# Reading the interface of a minibinder for a DUF4303 protein

The target is a DUF4303 domain-containing protein from Actinomycetes, possibly a single domain of it.

Target sequence: MTLEHHPASYGRVRAAIREAARAAWTDLRREHPESFYYFGLWTTPLAHRPAPTAISLEGQARVVTHYRAQGMPVTAEELRWAENDSPFDLFGDEGFAEVERLFDAFGNPYDRPRAVNEALFETITGALADLDAEGFFGTGVERDAVVVNVTMPGHDEADDLLASARALNPASALTRYEADWSA

Its binding site mixes nonpolar side chains, such as W42, M72, L90 and P153, with acidic ones, including E78, D85, D89 and D93. The binder is a helical protein of 68 residues whose first two helices face this site.

Starting binder: GKSRFERLLPRLVFRASKIIGDPNSDPEDVRVAKKQVKQMLEVLESSDDPEVKRLLKENEKALKEMLK

Predicted complex (target, then binder):
Amino acid sequence: MTLEHHPASYGRVRAAIREAARAAWTDLRREHPESFYYFGLWTTPLAHRPAPTAISLEGQARVVTHYRAQGMPVTAEELRWAENDSPFDLFGDEGFAEVERLFDAFGNPYDRPRAVNEALFETITGALADLDAEGFFGTGVERDAVVVNVTMPGHDEADDLLASARALNPASALTRYEADWSA
Amino acid sequence: GKSRFERLLPRLVFRASKIIGDPNSDPEDVRVAKKQVKQMLEVLESSDDPEVKRLLKENEKALKEMLK
């Protein structure tokens, strides 16, 4: 099946991402009842199908300990938002098979028109906004303890990360995130 | 200073190479590590940024070797 560059096609992609992410992070919190403060979907500049990630206080503490024991001198501050170092990077990625089929239906990322890749990128952001609108990341004070973002790890500049975060989070949730990325 | 990628990549290579290269590693850990490497290559390959292209050229042999 080939998906056309239509609003309805992007609605399907957005819904599929939302449901895959919901399932992944519901399972994550059930299987690992830890203090999660970050949930993210990471992708590429060409909008390859997104991959799920999450960071907990306890998980990053274990990672810092592990790296130091192996001779790599890292700090907790250095790893606070380092999603690819998280023990929970790619947790639930197997549930993104339908998302992958839908992304593949738009063609090879390297061959897709720029406008298609931009629209696909917007489906990722939109899916997270949908989950937030449902209260999936908590409400009130609980929401303020959680940052949600879409990233291209290593590639995105601080300004792009902050712009995306501001679009997805209340300002009250971003105090530490903004300070850490502005430093 | 170092780019965000120049800070991230050494940790990825360090951790992934130890997991993938150790025959006693849990097979699931190996699978996840290889997937992280593959997806990082996709980020590098997808970029038009000249600095990222330089980093790809410098690191792709090591990253691709981990996927064999």
């Amino acid at each position: 099946m080939t998906l056309e560059h239509h609003p309805a096609s992007y609605g399907r992609v957005r819904a599929a991402i939302r449901e895959a992410a919901r399932a992944a992070w519901t399972d994550l919190r059930r299987e690992h009842p830890e203090s999660f403060y970050y949930f993210g979907l990471w992708t590429t500049p060409l909008a390859h199908r997104p991959a799920p990630t999450a960071i907990s206080l306890e998980g990053q503490a274990r990672v810092v300990t592990h790296y130091r024991a192996q001779g790599m001198p890292v700090t907790a501050e250095e790893l606070r938002w380092a999603e690819n170092d998280s023990p929970f990077d790619l947790f639930g990625d197997e549930g993104f098979a339908e998302v992958e089929r839908l992304f593949d239906a738009f063609g090879n990322p390297y061959d897709r028109p720029r406008a298609v890749n931009e629209a696909l990128f917007e489906t990722i952001t939109g899916a997270l906004a949908d989950l937030d609108a449902e209260g999936f990341f908590g409400t009130g004070v609980e929401r303020d303890a959680v940052v949600v973002n879409v990233t291209m790890p290593g590639h995105d500049e601080a300004d792009d990360l902050l712009a995306s975060a501001r679009a997805l989070n209340p300002a009250s949730a971003l105090t530490r995130y903004e300070a850490d990325w502005s430093a | 200073g170092k780019s965000r990628f120049e800070r991230l990549l050494p940790r990825l290579v360090f951790r992934a190479s130890k997991i993938i290269g150790d025959p006693n590693s849990d097979p699931e850990d190996v699978r996840v590590a290889k997937k992280q490497v593959k997806q990082m290559l996709e980020v590098l390959e997808s970029s038009d940024d000249p600095e990222v292209k330089r980093l790809l050229k410098e690191n792709e042999k090591a990253l691709k070797e981990m996927l064999k």

All structures and outcomes described here are computed predictions that no experiment has verified. Each mutant is compared with the template, the best design so far. Mutations always refer to the binder.

## Q39L and M40F

What happens when Q39L and M40F change neighboring positions in helix 2? The pair is predicted to improve binding and enters the template.

Q39 lay against target W42, and leucine keeps that contact while reaching target L90. M40 only grazed the target, whereas phenylalanine rests on its P153 and G154. Binder V43 also gains target P153 and H155. Better coverage of nonpolar surface probably explains the gain, though neither mutation can be credited alone.

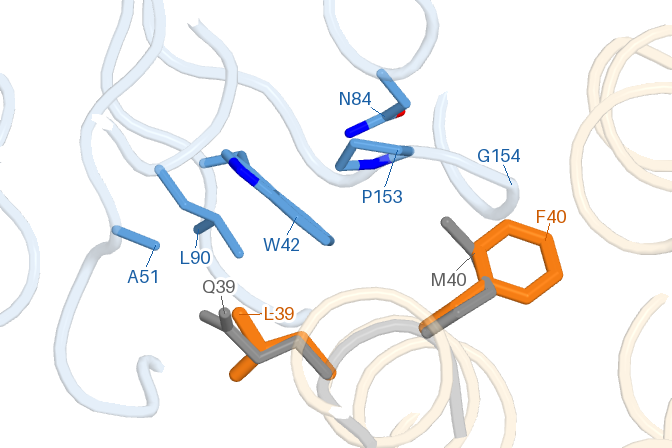
Q39L and M40F near target W42, L90, P153 and G154, with old side chains gray, new ones orange and target residues blue. Throughout, dashed lines are the polar contacts of just the one model drawn; the discussion ignores those that don't recur across predictions.

## R15L and E45R

How does the binder take R15L in helix 1 with E45R in helix 2? The modelled interface deteriorates sharply, leaving no reliable placement for the binder.

R15 hydrogen-bonded to target Y67 and the N84 backbone and formed a salt bridge with D85. Leucine can do none of this. Since E45 merely brushed target Y110, losing the arginine is the likelier cause.

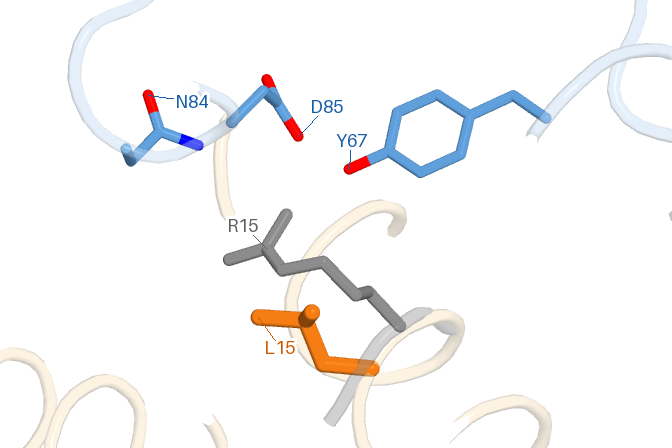
R15L with target Y67, N84 and D85.

## R11M, V43F and S46V

What follows from R11M in helix 1 plus V43F and S46V in helix 2? They are predicted to weaken binding greatly, and the binder's position becomes uncertain.

R11 lay along target Y67, M72 and L79 and paired with D85, a charge interaction methionine cannot make. V43 nestled among target W42, T44, M152, P153 and H155, where phenylalanine may not fit. Valine also lacks the hydroxyl that linked S46 to target Y110. Any of these could be responsible.

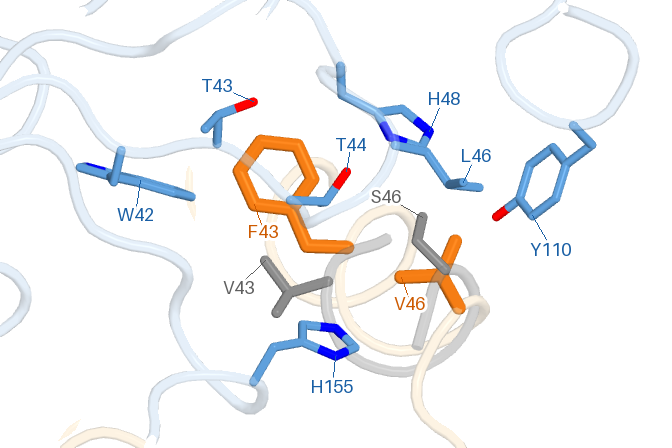
V43F and S46V near target W42, T44, L46, Y110 and H155.

## F14Y and F40Y

What does a hydroxyl on each of two interface rings do, through F14Y and F40Y? This mutant is predicted to bind far more weakly.

In helix 1, Y14 keeps target Q70 and M72 but loses Y67. In helix 2, Y40 keeps target P153, trades G154 for W42 and N84, and hydrogen-bonds to N84. Burying a hydroxyl may cost more than that bond repays, but the contacts do not clearly explain so large a drop.

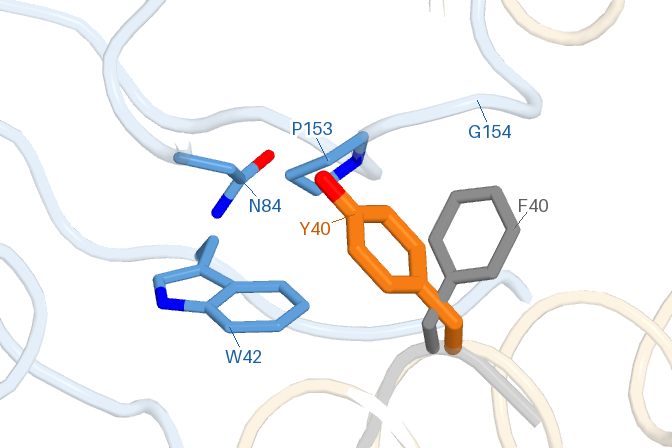
F40Y with target W42, N84, P153 and G154.

## S3T, N24D and E60K

What about S3T and N24D in loops, with E60K in helix 3? The combination is predicted to be neutral, and the template stays.

Either residue at position 3 just skims target E157, and the other two positions make no lasting contact. Elsewhere, binder L44 gains target G154 while binder R31 loses its salt bridge to target E94.

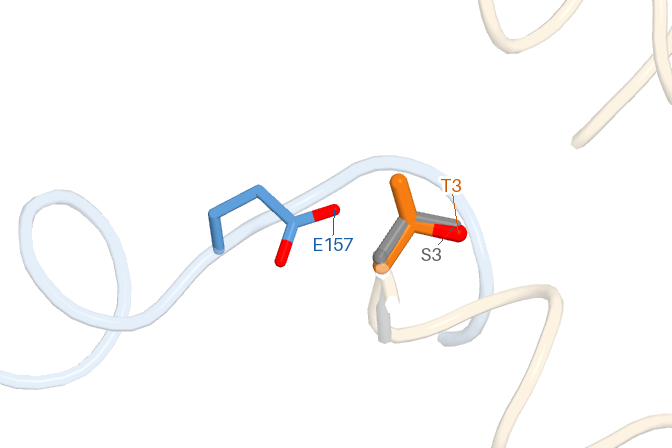
S3T with target E157.

## L39E and F40I

How does helix 2 respond to L39E and F40I? They are predicted to be strongly deleterious, and the model cannot settle on a binding arrangement.

Glutamate would put a charge where leucine met target W42 and L90, near the acidic D89. Isoleucine lacks the flat ring that covered target P153 and G154. Both plausibly spoil the nonpolar contact.

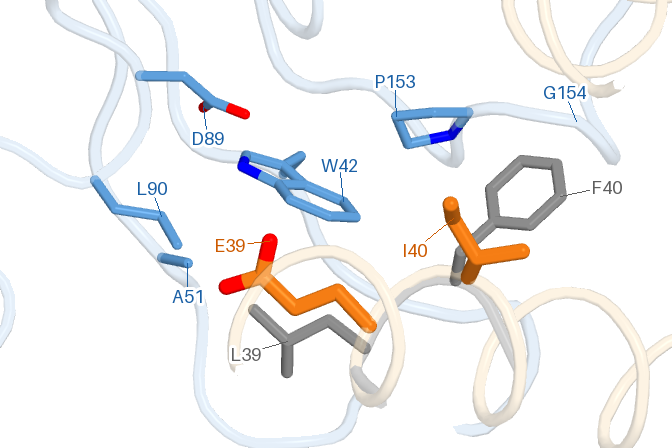
L39E and F40I, laid onto the template's pose, near target W42, D89, L90, P153 and G154.

## R11A and Q36A

What is the effect of R11A and Q36A, one in each interface helix? They are predicted to impair binding severely, with no dependable docking.

Alanine removes both the salt bridge from R11 to target D85 and its long nonpolar stem. It also removes the amide through which Q36 hydrogen-bonded to target D89 and the N84 backbone. Either loss could matter.

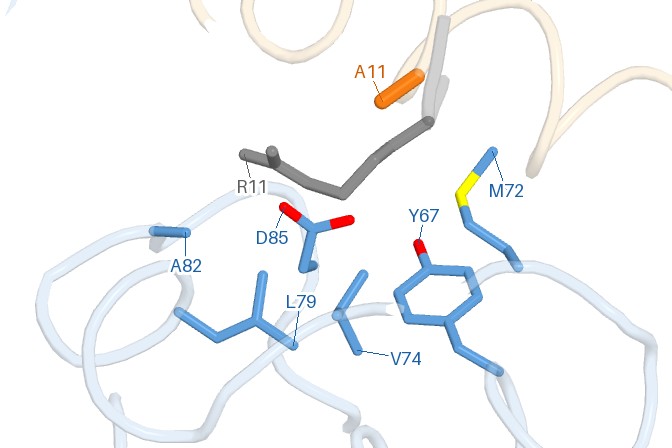
R11A, laid onto the template's pose, near target Y67, M72, L79 and D85.

## A16S, E58K and A62K

What comes of A16S in helix 1 with E58K and A62K in helix 3? The mutant is predicted to bind more tightly and becomes the template.

None of these positions steadily touches the target, before or after. The shifts at binder L44 and R31 match those in the neutral mutant above, so contacts do not explain the gain. Added positive charge might suit this acidic site, although that is conjecture.

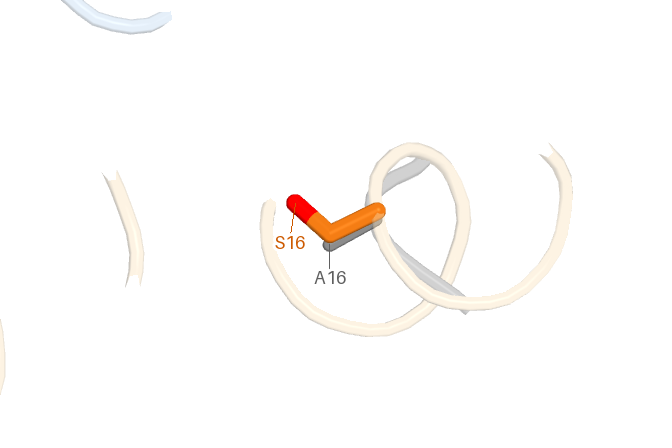
A16S, with no target residue close enough to be drawn.

## L8M, S25A and L39E

How do L8M in helix 1, S25A in a loop and L39E in helix 2 fare? Binding is predicted to weaken drastically, and no trustworthy complex emerges.

L8 touched target P153, while S25 had no stable partner. L39E again places a carboxylate by target W42 and L90. Its recurrence makes it the main suspect, without clearing L8M.

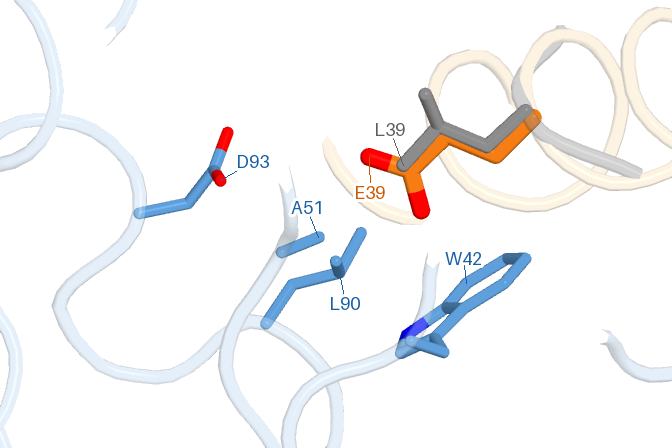
L39E, laid onto the template's pose, near target W42, L90 and D93.

## R15K and V32I

What do the conservative swaps R15K in helix 1 and V32I in helix 2 bring? The modelled interface is about as good as before, so neither is kept.

Lysine still touches target Y67 and bonds to the N84 backbone, but gives up the Y67 hydrogen bond and D85 salt bridge. Position 32 stays at the fringe of target D89 and L90. Set beside R15L, this suggests that position 15 needs a long, positive hydrogen-bond donor.

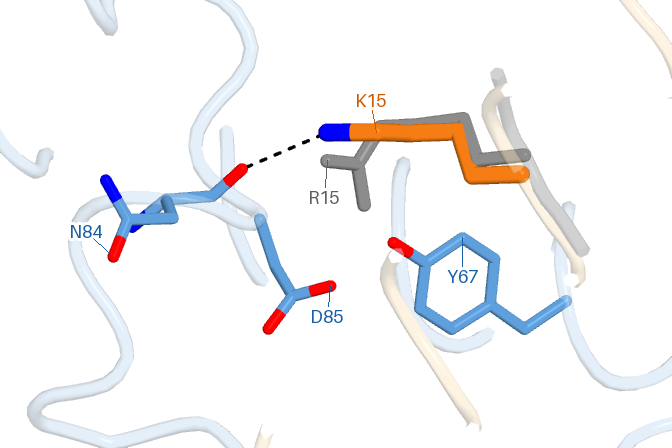
R15K with target Y67, N84 and D85.

## F5Y, R15K and K18L

And if R15K comes with F5Y and K18L, all in helix 1? This set is predicted to be highly deleterious.

Y5 adds a hydrogen bond to the backbone of target G154, and position 18 remains marginal to target Q70. K15 keeps only its bond to the target N84 backbone, and binder F14 also leaves target Y67. Since R15K was tolerated earlier, its new companions probably contribute, perhaps by removing a positive charge or shifting the helix.

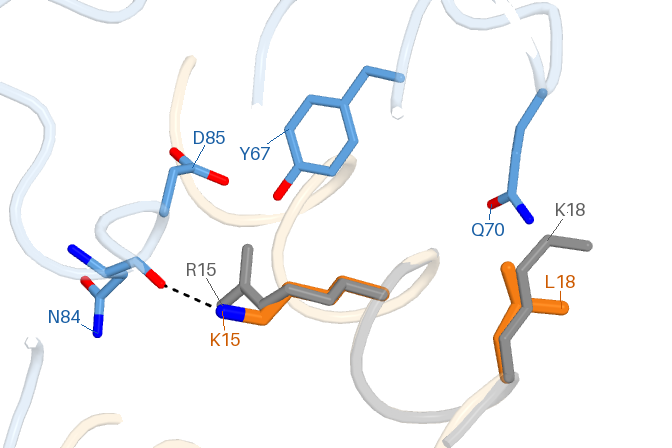
R15K and K18L with target Y67, Q70, N84 and D85.

## Q36N and E42D

What happens when Q36N and E42D each shorten a helix 2 side chain by one carbon? The modelled interface deteriorates badly, and the binder has no convincing position.

Q36 spanned target N84 and D89 while touching L90, and asparagine may fall short. E42 was only loosely near target T44, H48 and Y110. Both replacements also favor helices less, offering another possible cause.

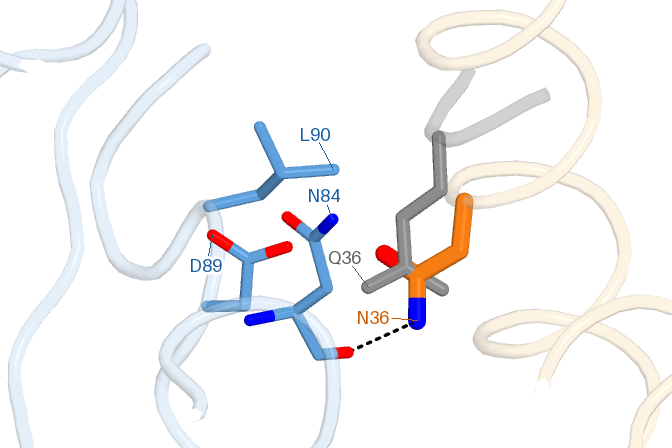
Q36N with target N84, D89 and L90.

## R11K and L44M

What results from R11K in helix 1 and L44M in helix 2? The mutant is predicted to bind much more weakly, with its placement unresolved.

Lysine keeps the charge but lacks the broad, flat guanidinium of R11, which paired with target D85. Every R11 replacement so far accompanies a large loss, suggesting that arginine's shape matters. However, L44 touched target G154, so its replacement may contribute.

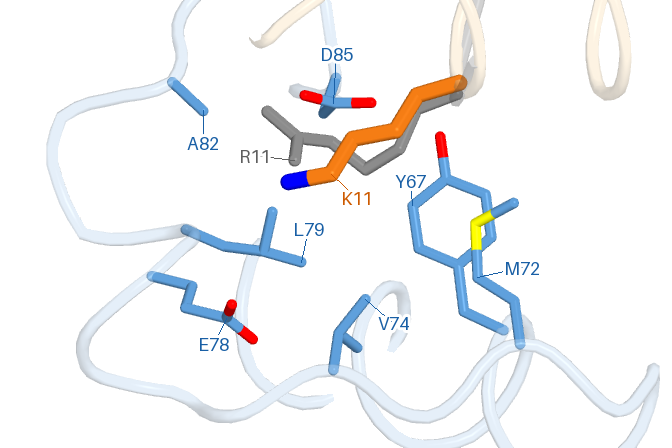
R11K, laid onto the template's pose, near target Y67, M72, E78, L79 and D85.

## E45P and S46D

How does the end of helix 2 handle E45P and S46D? They are predicted to impair binding, and the template stands.

E45 lightly touched target Y110, and S46 met both L46 and Y110 of the target. Neither replacement holds a steady contact, and binder V43 loses target W42. Proline may distort the helix, while aspartate may be too charged for this surface.

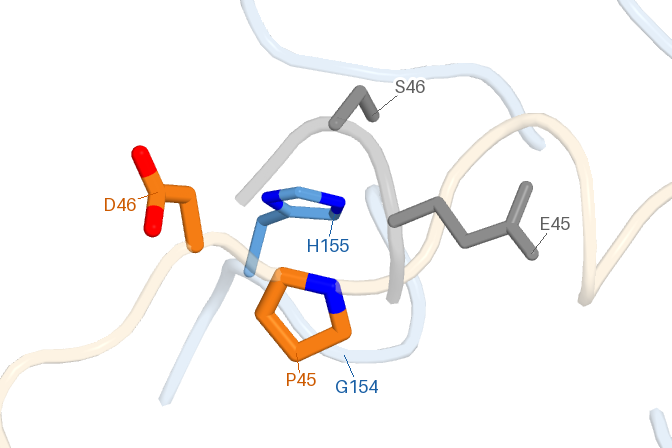
S46D and E45P, with the old binder laid onto the new pose, near target G154 and H155.

## P10E and L39E

What is the outcome of P10E in helix 1 with L39E in helix 2? The pair is predicted to weaken binding dramatically, and the model finds no credible fit.

P10 hardly reached target M72, whereas L39 sat against target W42 and L90. A charge on that nonpolar surface is again the simplest explanation.

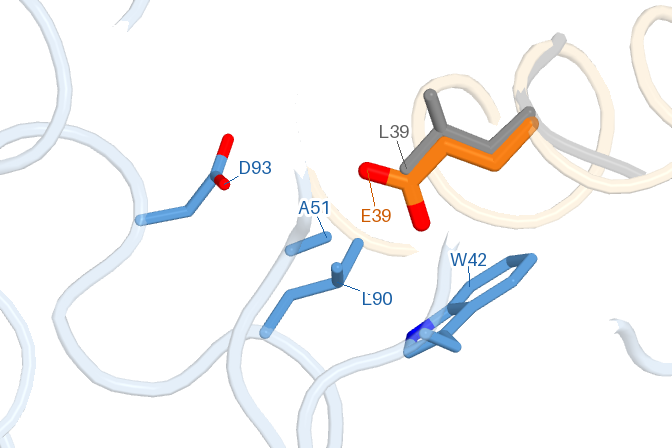
L39E, laid onto the template's pose, near target W42, L90 and D93.

## V43L, E45D and S46E

What do V43L, E45D and S46E do together in helix 2? They are predicted to be severely deleterious, leaving the complex poorly defined.

Leucine may crowd the space valine filled between target W42, P153 and H155. Glutamate brings bulk and charge to the serine's place by target L46 and Y110, while E45 was peripheral. Positions 43 and 46 have again changed together, so their effects cannot be separated.

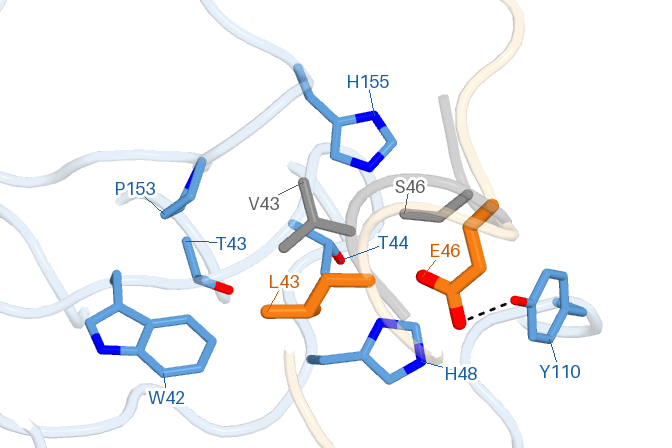
V43L and S46E near target W42, T44, Y110, P153 and H155.

## S3T and V13I

What follows when S3T near the N-terminus joins V13I in helix 1? Binding is predicted to weaken, and both are dropped.

Position 3 still skims target E157, and position 13 stays off the target, yet binder V43 loses target M152 and P153. S3T appeared in a neutral mutant, so V13I may be disturbing the binder's own packing. The contacts cannot confirm this.

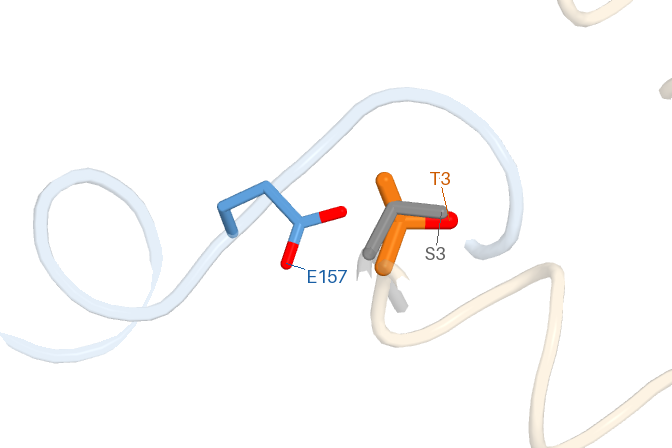
S3T with target E157.

## P10E and E42K

How does P10E in helix 1 fare alongside E42K in helix 2? The pair is predicted to strengthen binding and joins the template.

K42 settles against target H48, which glutamate only brushed. E10 remains marginal to target M72, but removing proline may steady the helix. Binder R4 moves from target D156 and E157 to D180 and W181, and binder F5 gains target P153. Either mutation could drive the gain, and the result points further toward L39E as the problem in the earlier P10E mutant.

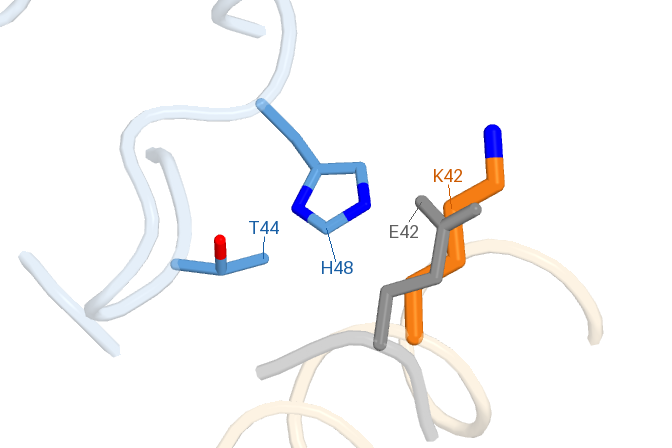
E42K with target T44 and H48.

## The resulting design

The best design carries P10E, A16S, Q39L, M40F, E42K, E58K and A62K. It is predicted to bind far more tightly than the starting binder, with a confidently modelled interface.

Final binder: GKSRFERLLERLVFRSSKIIGDPNSDPEDVRVAKKQVKLFLKVLESSDDPEVKRLLKKNEKKLKEMLK

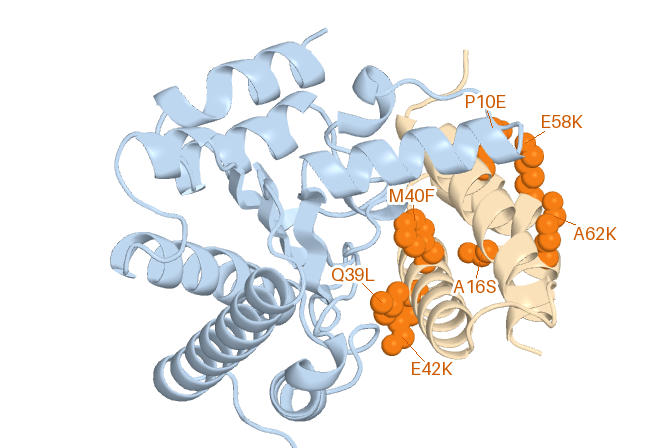
The final complex, with the target pale blue, the binder pale orange and the changed side chains as orange spheres.

## What this target wants

Because mutations always came in groups, these preferences are inferences. On binder helix 1, the predictions favor arginine at 11, lying along target Y67, M72 and L79 and pairing with E78 and D85. They favor a long, positive donor at 15 for the target N84 backbone, and phenylalanine at 14 against target Y67, Q70 and M72.

On helix 2, they favor glutamine at 36 to reach target N84 and D89. Nonpolar L39, F40 and compact V43 cover target W42, L90 and P153, while a small serine at 46 suits target L46 and Y110. Lysine at 42 and extra positive charge on helix 3 may also help.

The predictions disfavor acids at 39 or 46, larger residues at 43, shorter ones at 36, any tested replacement of R11, and tyrosines at 14 and 40 together. A new hydrogen bond or a conservative swap does not guarantee a better modelled interface.